Client: A lysine, long and positively charged, stands out among the strand residues at this site on my target, an archaeal Like-Sm ribonucleoprotein core from Thermoprotei.

The target sequence is: MARGQEKGKLNLENPLKYLRAAVDNVVLVRLKDGNEYVGKLVFTDNTMNLILDDCTELSPETGEPVAKYGRIMIRGSYVLFISLDYHKVMK

My starting nanobody is: QVQLVESGGGLVQAGGSLRLSCAASGFTSPPYVLAWYRQAPGKEREWVAAIIVVVDKLKYADSVKGRFTISRDNAKNTVYLQMNSLKPEDTAVYYCYVSSSDGYWGQGTQVTVSA

Modelled complex:
């Protein structure tokens, strides 16, 4: 097992580097209220404000896909974590 | 043109198994979420299972956990629902759902579980 990196977590030293590299890729975003959104990341900034395209909302209780949006903006202060496909992002 | 075609439904006795397939074609964007829903007569459509593609995570409704398994075959562009230990309350029309640039539904396949 490789030392120093947990499965599915962003590197704490440079989280914004990985997030910027994920622009134009699909990400999962968990908000502090438990809601999750899956969509294409089209914008991020230094305070982790996000714009997602083609977004699917997932129920916090069940994981059920409950809504589809064309584009949403998420304020960075509401973000709990962001999951990305490391292999696609860091190619 | 996007198409989702479900198959594999049928009549089965309680305790039996079925595997549903959903063949996808015409997509220009990769899928974000793959899911199965079902609708029994006189009831609202309810979610059954999903794959969250970016994290390769499987999710299930409580009523089917341990009995149903969702999976996919990327080479065939096909989503599966393996249904084991079937009960009469699983009787419904089962629908495939794919979320990508938009949300797409199949036309459904009937599953009937007799006592």
């Amino acid at each position: 097992m490789a030392r120093g990196q947990e499965k599915g977590k962003l590197n704490l030293e440079n989280p914004l580097k990985y997030l910027r590299a994920a622009v134009d890729n699909v990400v999962l975003v968990r908000l502090k209220d438990g809601n999750e959104y899956v969509g294409k990341l089209v914008f991020t900034d230094n305070t982790m404000n996000l714009i997602l395209d083609d977004c699917t909302e997932l129920s916090p209780e069940t994981g059920e896909p409950v809504a589809k949006y064309g584009r949403i903006m998420i304020r960075g202060s509401y973000v709990l974590f962001i999951s990305l496909d490391y292999h696609k992002v860091m190619k | 043109q996007v198409q989702l075609v479900e198959s594999g439904g049928g009549l089965v006795q309680a305790g039996g198994s079925l595997r549903l397939s959903c063949a996808a074609s015409g997509f220009t964007s990769p899928p974000y979420v793959l899911a199965w829903y079902r609708q029994a007569p006189g009831k609202e459509r309810e979610w059954v299972a999903a794959i969250i593609v970016v994290v390769d995570k499987l999710k299930y409704a409580d009523s089917v956990k341990g009995r149903f398994t969702i999976s996919r075959d990327n080479a065939k562009n096909t989503v599966y629902l393996q249904m084991n230990s079937l009960k009469p309350e699983d009787t419904a029309v089962y629908y495939c759902y794919v979320s990508s640039s938009d949300g797409y539904w199949g036309q459904g396949t009937q599953v009937t579980v007799s006592a």

Numbering runs sequentially along each chain. How do they meet?

Consultant: That lysine is target K68, hydrogen-bonded to binder S99 and the backbone of S100. Binder Y32 lies against target V26, G39 and D54, while framework Y37 and W47 meet the target loop around P65. All structures and binding outcomes here are computed estimates, and none has been measured.

Client: What does the first round, V55N+S99L+G103D, do to the nanobody?

Consultant: It is favored by the calculation and becomes the current lead. In CDR3, D103 forms a salt bridge with target K68, which glycine only grazed. L99 gives up serine's hydrogen bonds but still packs against target T56. In CDR2, position 55 trades packing on target L28 for a faint touch on S83. Charge pairing is a plausible gain, though no single replacement can take the credit.

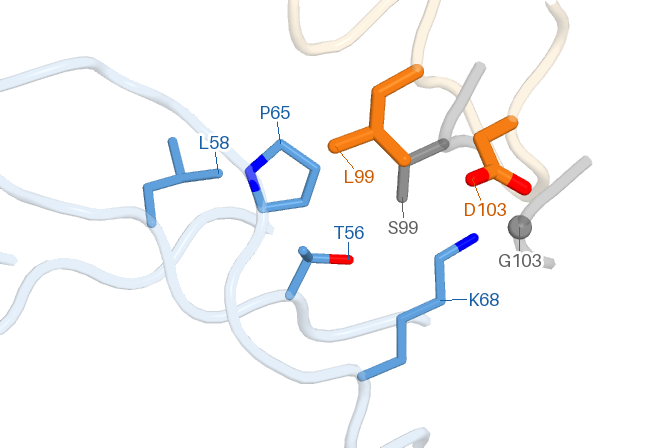
S99L and G103D near target T56, L58, P65 and K68, with old side chains gray, new ones orange and target residues blue. These views use one predicted model apiece and draw its polar contacts as dashes; only those that persist from model to model count as bonds in the text.

Client: What about Y32G+V54E+S101G?

Consultant: The calculation strongly disfavors it and finds no reliable pose. In the lead, CDR1's Y32 covers target V26, V38 and D54, binder V54 rests on target L28, S83, L84 and D85, and S101 meets target D54. Removing a ring, loosening CDR3 or putting an acid near D85 could each hurt.

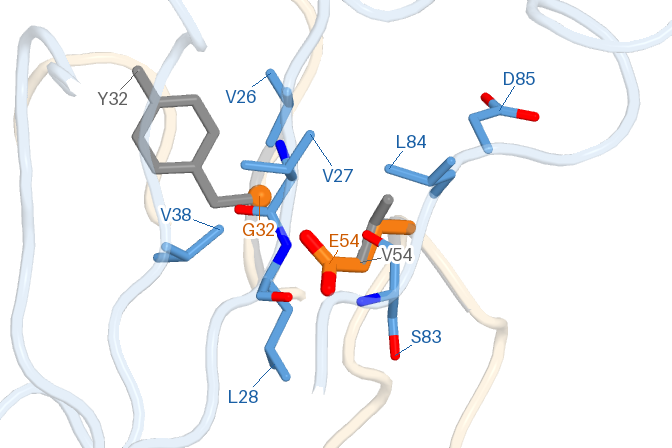
V54E and Y32G laid onto the earlier pose, near target V26, L28, V38, L84 and D85.

Client: And Y32E+K59Y?

Consultant: This is heavily disfavored, with no dependable docking. Glutamate would put a charge against the target valines that Y32 covers. CDR2 also loses K59, which hydrogen-bonds to the backbone of target P60 and lies along T62 and G63. Either change might be responsible.

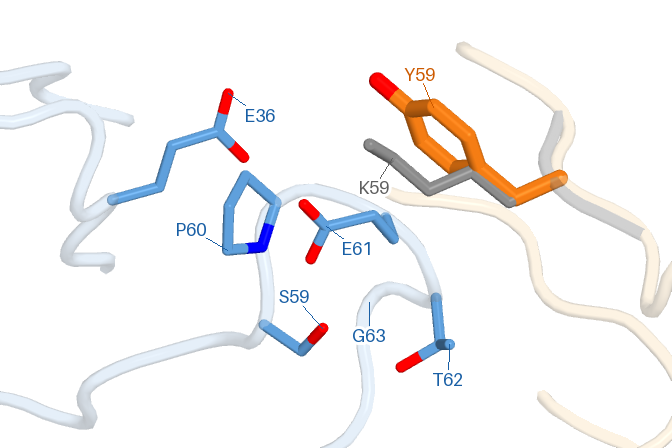
K59Y laid onto the earlier pose, beside target P60, E61, T62 and G63.

Client: How does S101P fare?

Consultant: The calculation strongly favors it, so it joins the current lead. Proline keeps serine's packing on target D54, and its backbone now hydrogen-bonds to K68. Binder Y32 trades packing on D54 for a hydrogen bond to its backbone and reaches target T56, although binder D102 loses a salt bridge to K68. Proline restricts the backbone, so I infer that it holds CDR3 in a fitting shape.

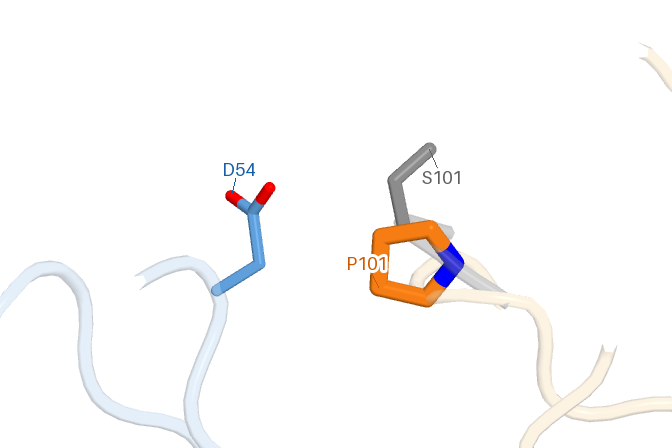
S101P beside target D54.

Client: What happens with L99F?

Consultant: It is disfavored by a wide margin. Leucine packs on target T56, and phenylalanine extends that to P65 and K68. But binder Y32 loses T56 and its bond to the D54 backbone, and binder W47 loses its bond to the backbone of target T62. The larger ring seems to gain contacts by disturbing its neighbors.

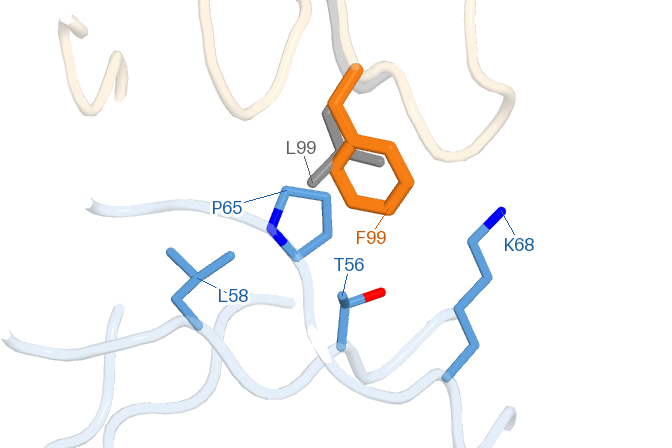
L99F among target T56, L58, P65 and K68.

Client: How about N55K+Y97R+P101D?

Consultant: The calculation strongly disfavors the set, and no convincing complex emerges. In the lead, N55 hydrogen-bonds to target S83, CDR3's Y97 packs on target P65, and P101 sits against target D54. All become charged, and aspartate could repel D54, but the effects cannot be separated.

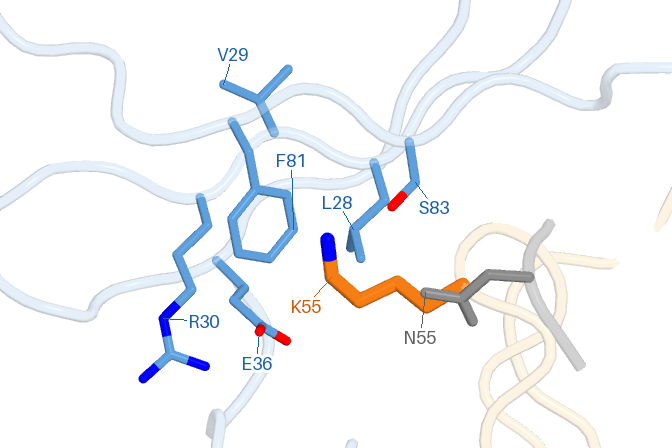
N55K laid onto the earlier pose, near target L28, R30, E36, F81 and S83.

Client: And Y32H alone?

Consultant: It is sharply disfavored. Histidine still touches target V26 and V38, but loses tyrosine's contacts with G39 and T56 and the hydrogen bond to the D54 backbone. A smaller ring apparently cannot span this patch.

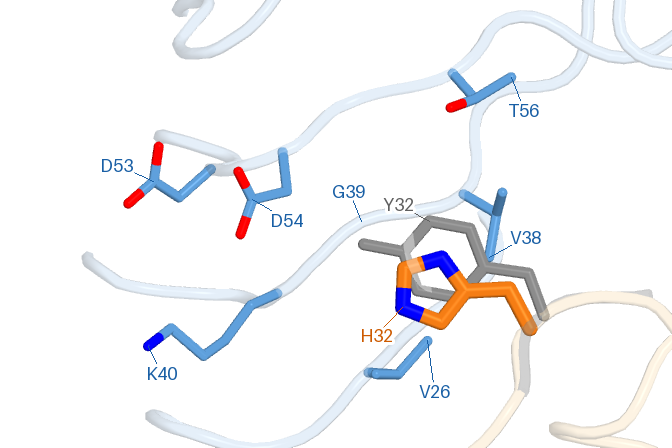
Y32H against target V26, V38, G39, D54 and T56.

Client: What comes of K59E+D103G?

Consultant: The pair is strongly disfavored, leaving the binding mode uncertain. Glutamate cannot donate lysine's hydrogen bond to the target P60 backbone, and it brings negative charge toward a loop carrying E61 and E64. Glycine removes the partner of target K68. Both are plausible costs.

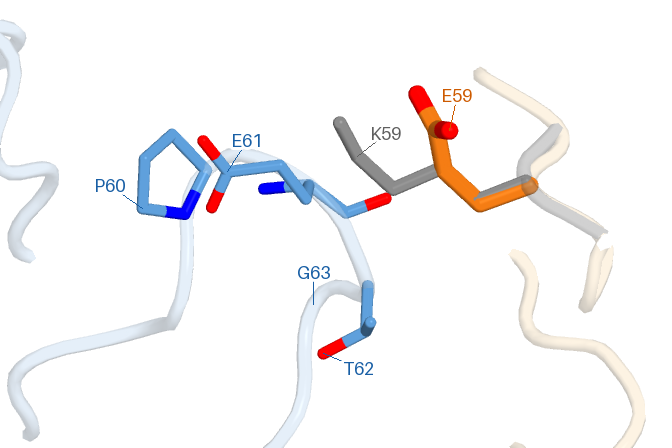
K59E laid onto the earlier pose, beside target P60, E61, T62 and G63.

Client: What about L99T+P101S+D103G?

Consultant: The calculation heavily disfavors it and cannot place the nanobody with confidence. CDR3 loses the leucine against target T56, the proline against D54 and the acid paired with K68. I suspect the loop gives up both shape and grip.

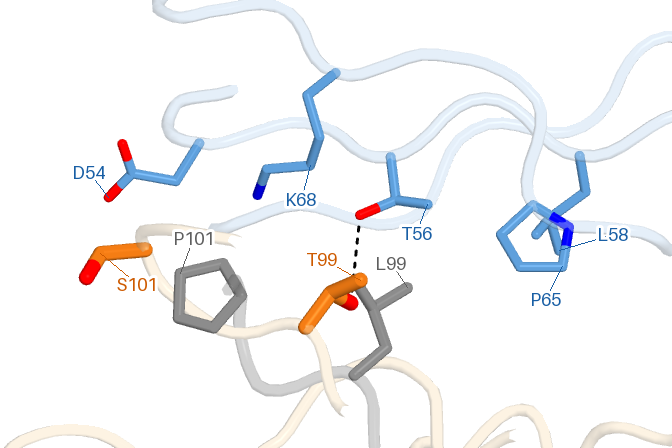
L99T and P101S near target D54, T56, L58, P65 and K68.

Client: How does P101H do?

Consultant: It is greatly disfavored. Histidine packs on target D54 and adds a hydrogen bond to it, but the backbone bond to K68 disappears. Binder Y32 also loses target G39, T56 and its bond to the D54 backbone. That fits the idea that proline's shape helps seat the surrounding residues.

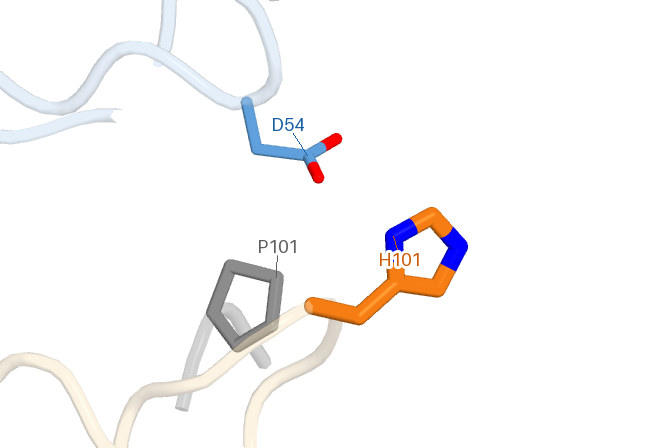
P101H beside target D54.

Client: And I52Y, in CDR2?

Consultant: The calculation disfavors it by a large margin. Isoleucine only brushes target L28, L58 and G63, whereas tyrosine packs on L28 and G63 and hydrogen-bonds to the G63 backbone. Meanwhile binder K59 loses its packing on target T62 and G63, and Y32 loses T56. The apparent gap may be too small for a ring.

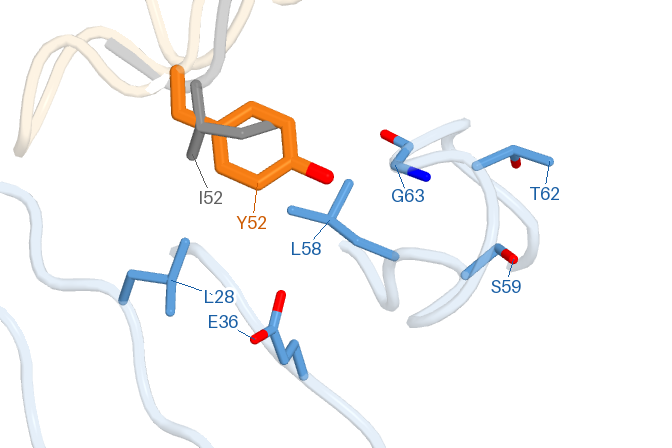
I52Y among target L28, L58, T62 and G63.

Client: What does Y32N give?

Consultant: A strongly disfavored design. Like histidine, asparagine keeps target V26 and V38 but misses G39, T56 and the D54 backbone. Binder Y37 also loses its hydrogen bond to target E64. A polar group alone seems no substitute for tyrosine's reach and flat surface.

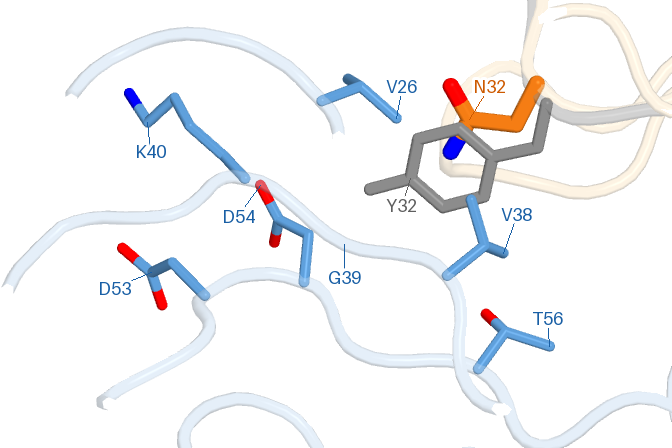
Y32N against target V26, V38, G39, D54 and T56.

Client: What about A50Y+Y97L+D103S?

Consultant: That round is heavily disfavored, with no trustworthy pose. In CDR2, A50 only skims target T62, and tyrosine might crowd that loop. The design also gives up the Y97 ring on target P65 and the D103 salt bridge to K68, so the cause stays open.

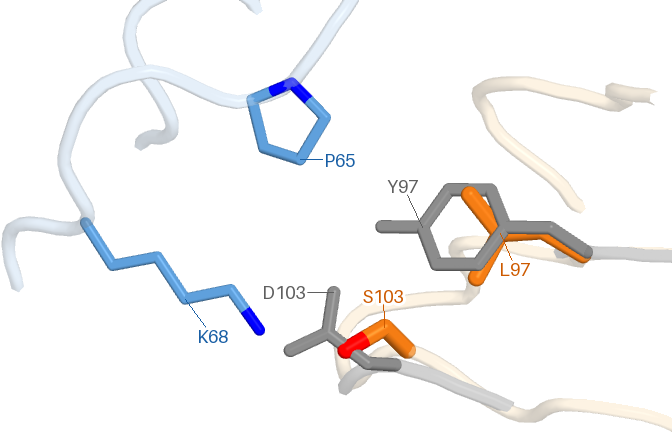
D103S and Y97L laid onto the earlier pose, near target P65 and K68.

Client: And P31I+K57R?

Consultant: The calculation favors the pair, and both enter the current lead. In CDR2, R57 forms a salt bridge with target E36, where lysine had no stable contact, though it also nears the like charge of target R30. CDR1 position 31 makes no lasting contact either way, but binder P30 and V54 now pack on target V26. The gain could come from the bridge, a reshaped CDR1 or both.

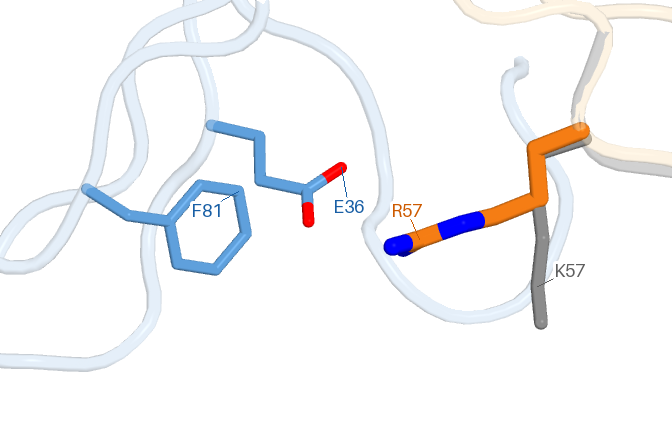
K57R near target E36 and F81.

Client: How does D102G compare?

Consultant: The calculation is essentially indifferent, and the lead stays as it is. Aspartate and glycine both only graze target K68, and binder L99 picks up target P65. This CDR3 side chain appears to contribute little.

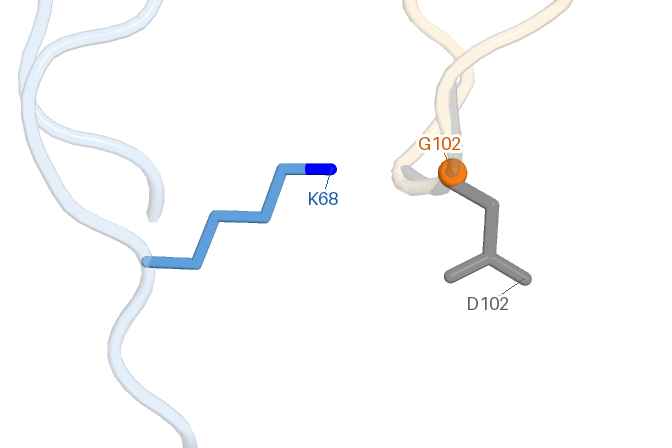
D102G near target K68.

Client: And D103Y?

Consultant: It is disfavored. Tyrosine packs on target P65 and K68 but cannot form aspartate's salt bridge. Binder D102 pairs with K68 instead, while W47 loses its bond to the target T62 backbone. Neither the packing nor the substitute bridge seems to make up the loss.

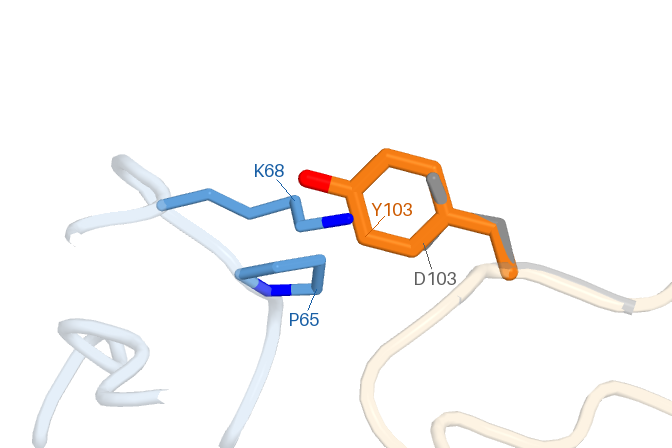
D103Y beside target P65 and K68.

Client: What about I31P+P101S?

Consultant: The calculation strongly disfavors these reversions. Serine still touches target D54 but loses the backbone bond to K68. Position 31 remains without a stable contact, while binder P30 and V54 leave target V26. The earlier single replacements at 101 suggest that losing that proline matters, though position 31 may contribute.

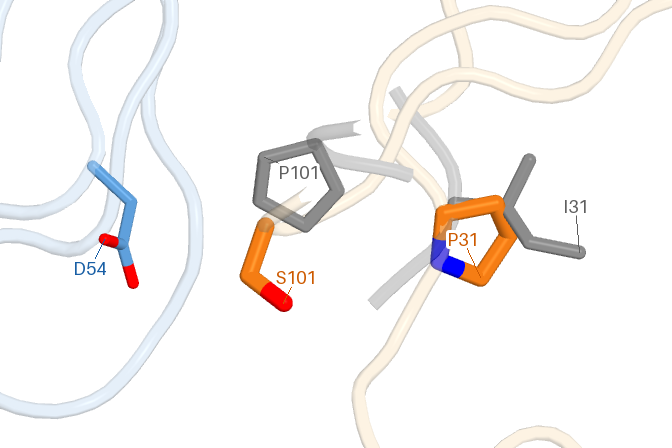
P101S and I31P, with target D54.

Client: Which design comes out best overall?

Consultant: The one carrying P31I+V55N+K57R+S99L+S101P+G103D. The calculation strongly favors it over the start, and its interface is predicted with confidence.

Its sequence is: QVQLVESGGGLVQAGGSLRLSCAASGFTSPIYVLAWYRQAPGKEREWVAAIIVVNDRLKYADSVKGRFTISRDNAKNTVYLQMNSLKPEDTAVYYCYVLSPDDYWGQGTQVTVSA

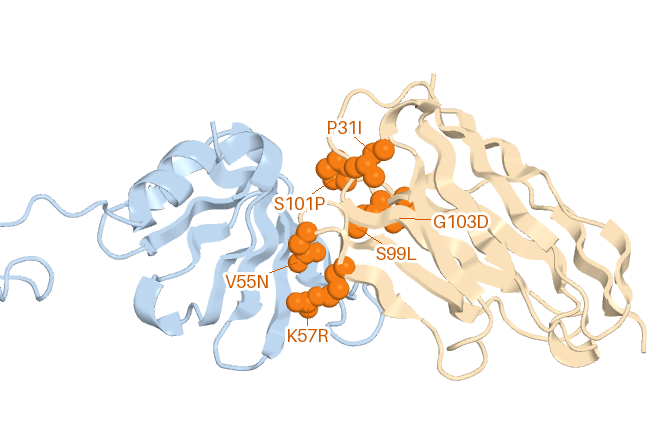
The whole final complex, with the target pale blue, the binder pale orange and the side chains that differ from the start as orange spheres.

Client: So what does this target want from a binder?

Consultant: The predictions favor tyrosine at binder position 32, spanning target V26, V38, G39 and T56 and bonding to the D54 backbone. In CDR3 they favor proline at 101 against target D54, aspartate at 103 paired with K68, and leucine rather than phenylalanine at 99 against T56. Position 102 tolerates glycine.

Around that core, the favored design has binder N55 bonding to target S83, R57 pairing with E36, and V54 packing on V26, L84 and D85. Binder Y37, W47, K59 and Y97 hold the target loop from P60 to P65. None of these was changed alone, so their individual worth is less certain.

The predictions argue against shrinking 32, replacing the proline at 101, removing the acid at 103, or putting rings at 52 and 99. Added contacts there tend to cost established ones nearby.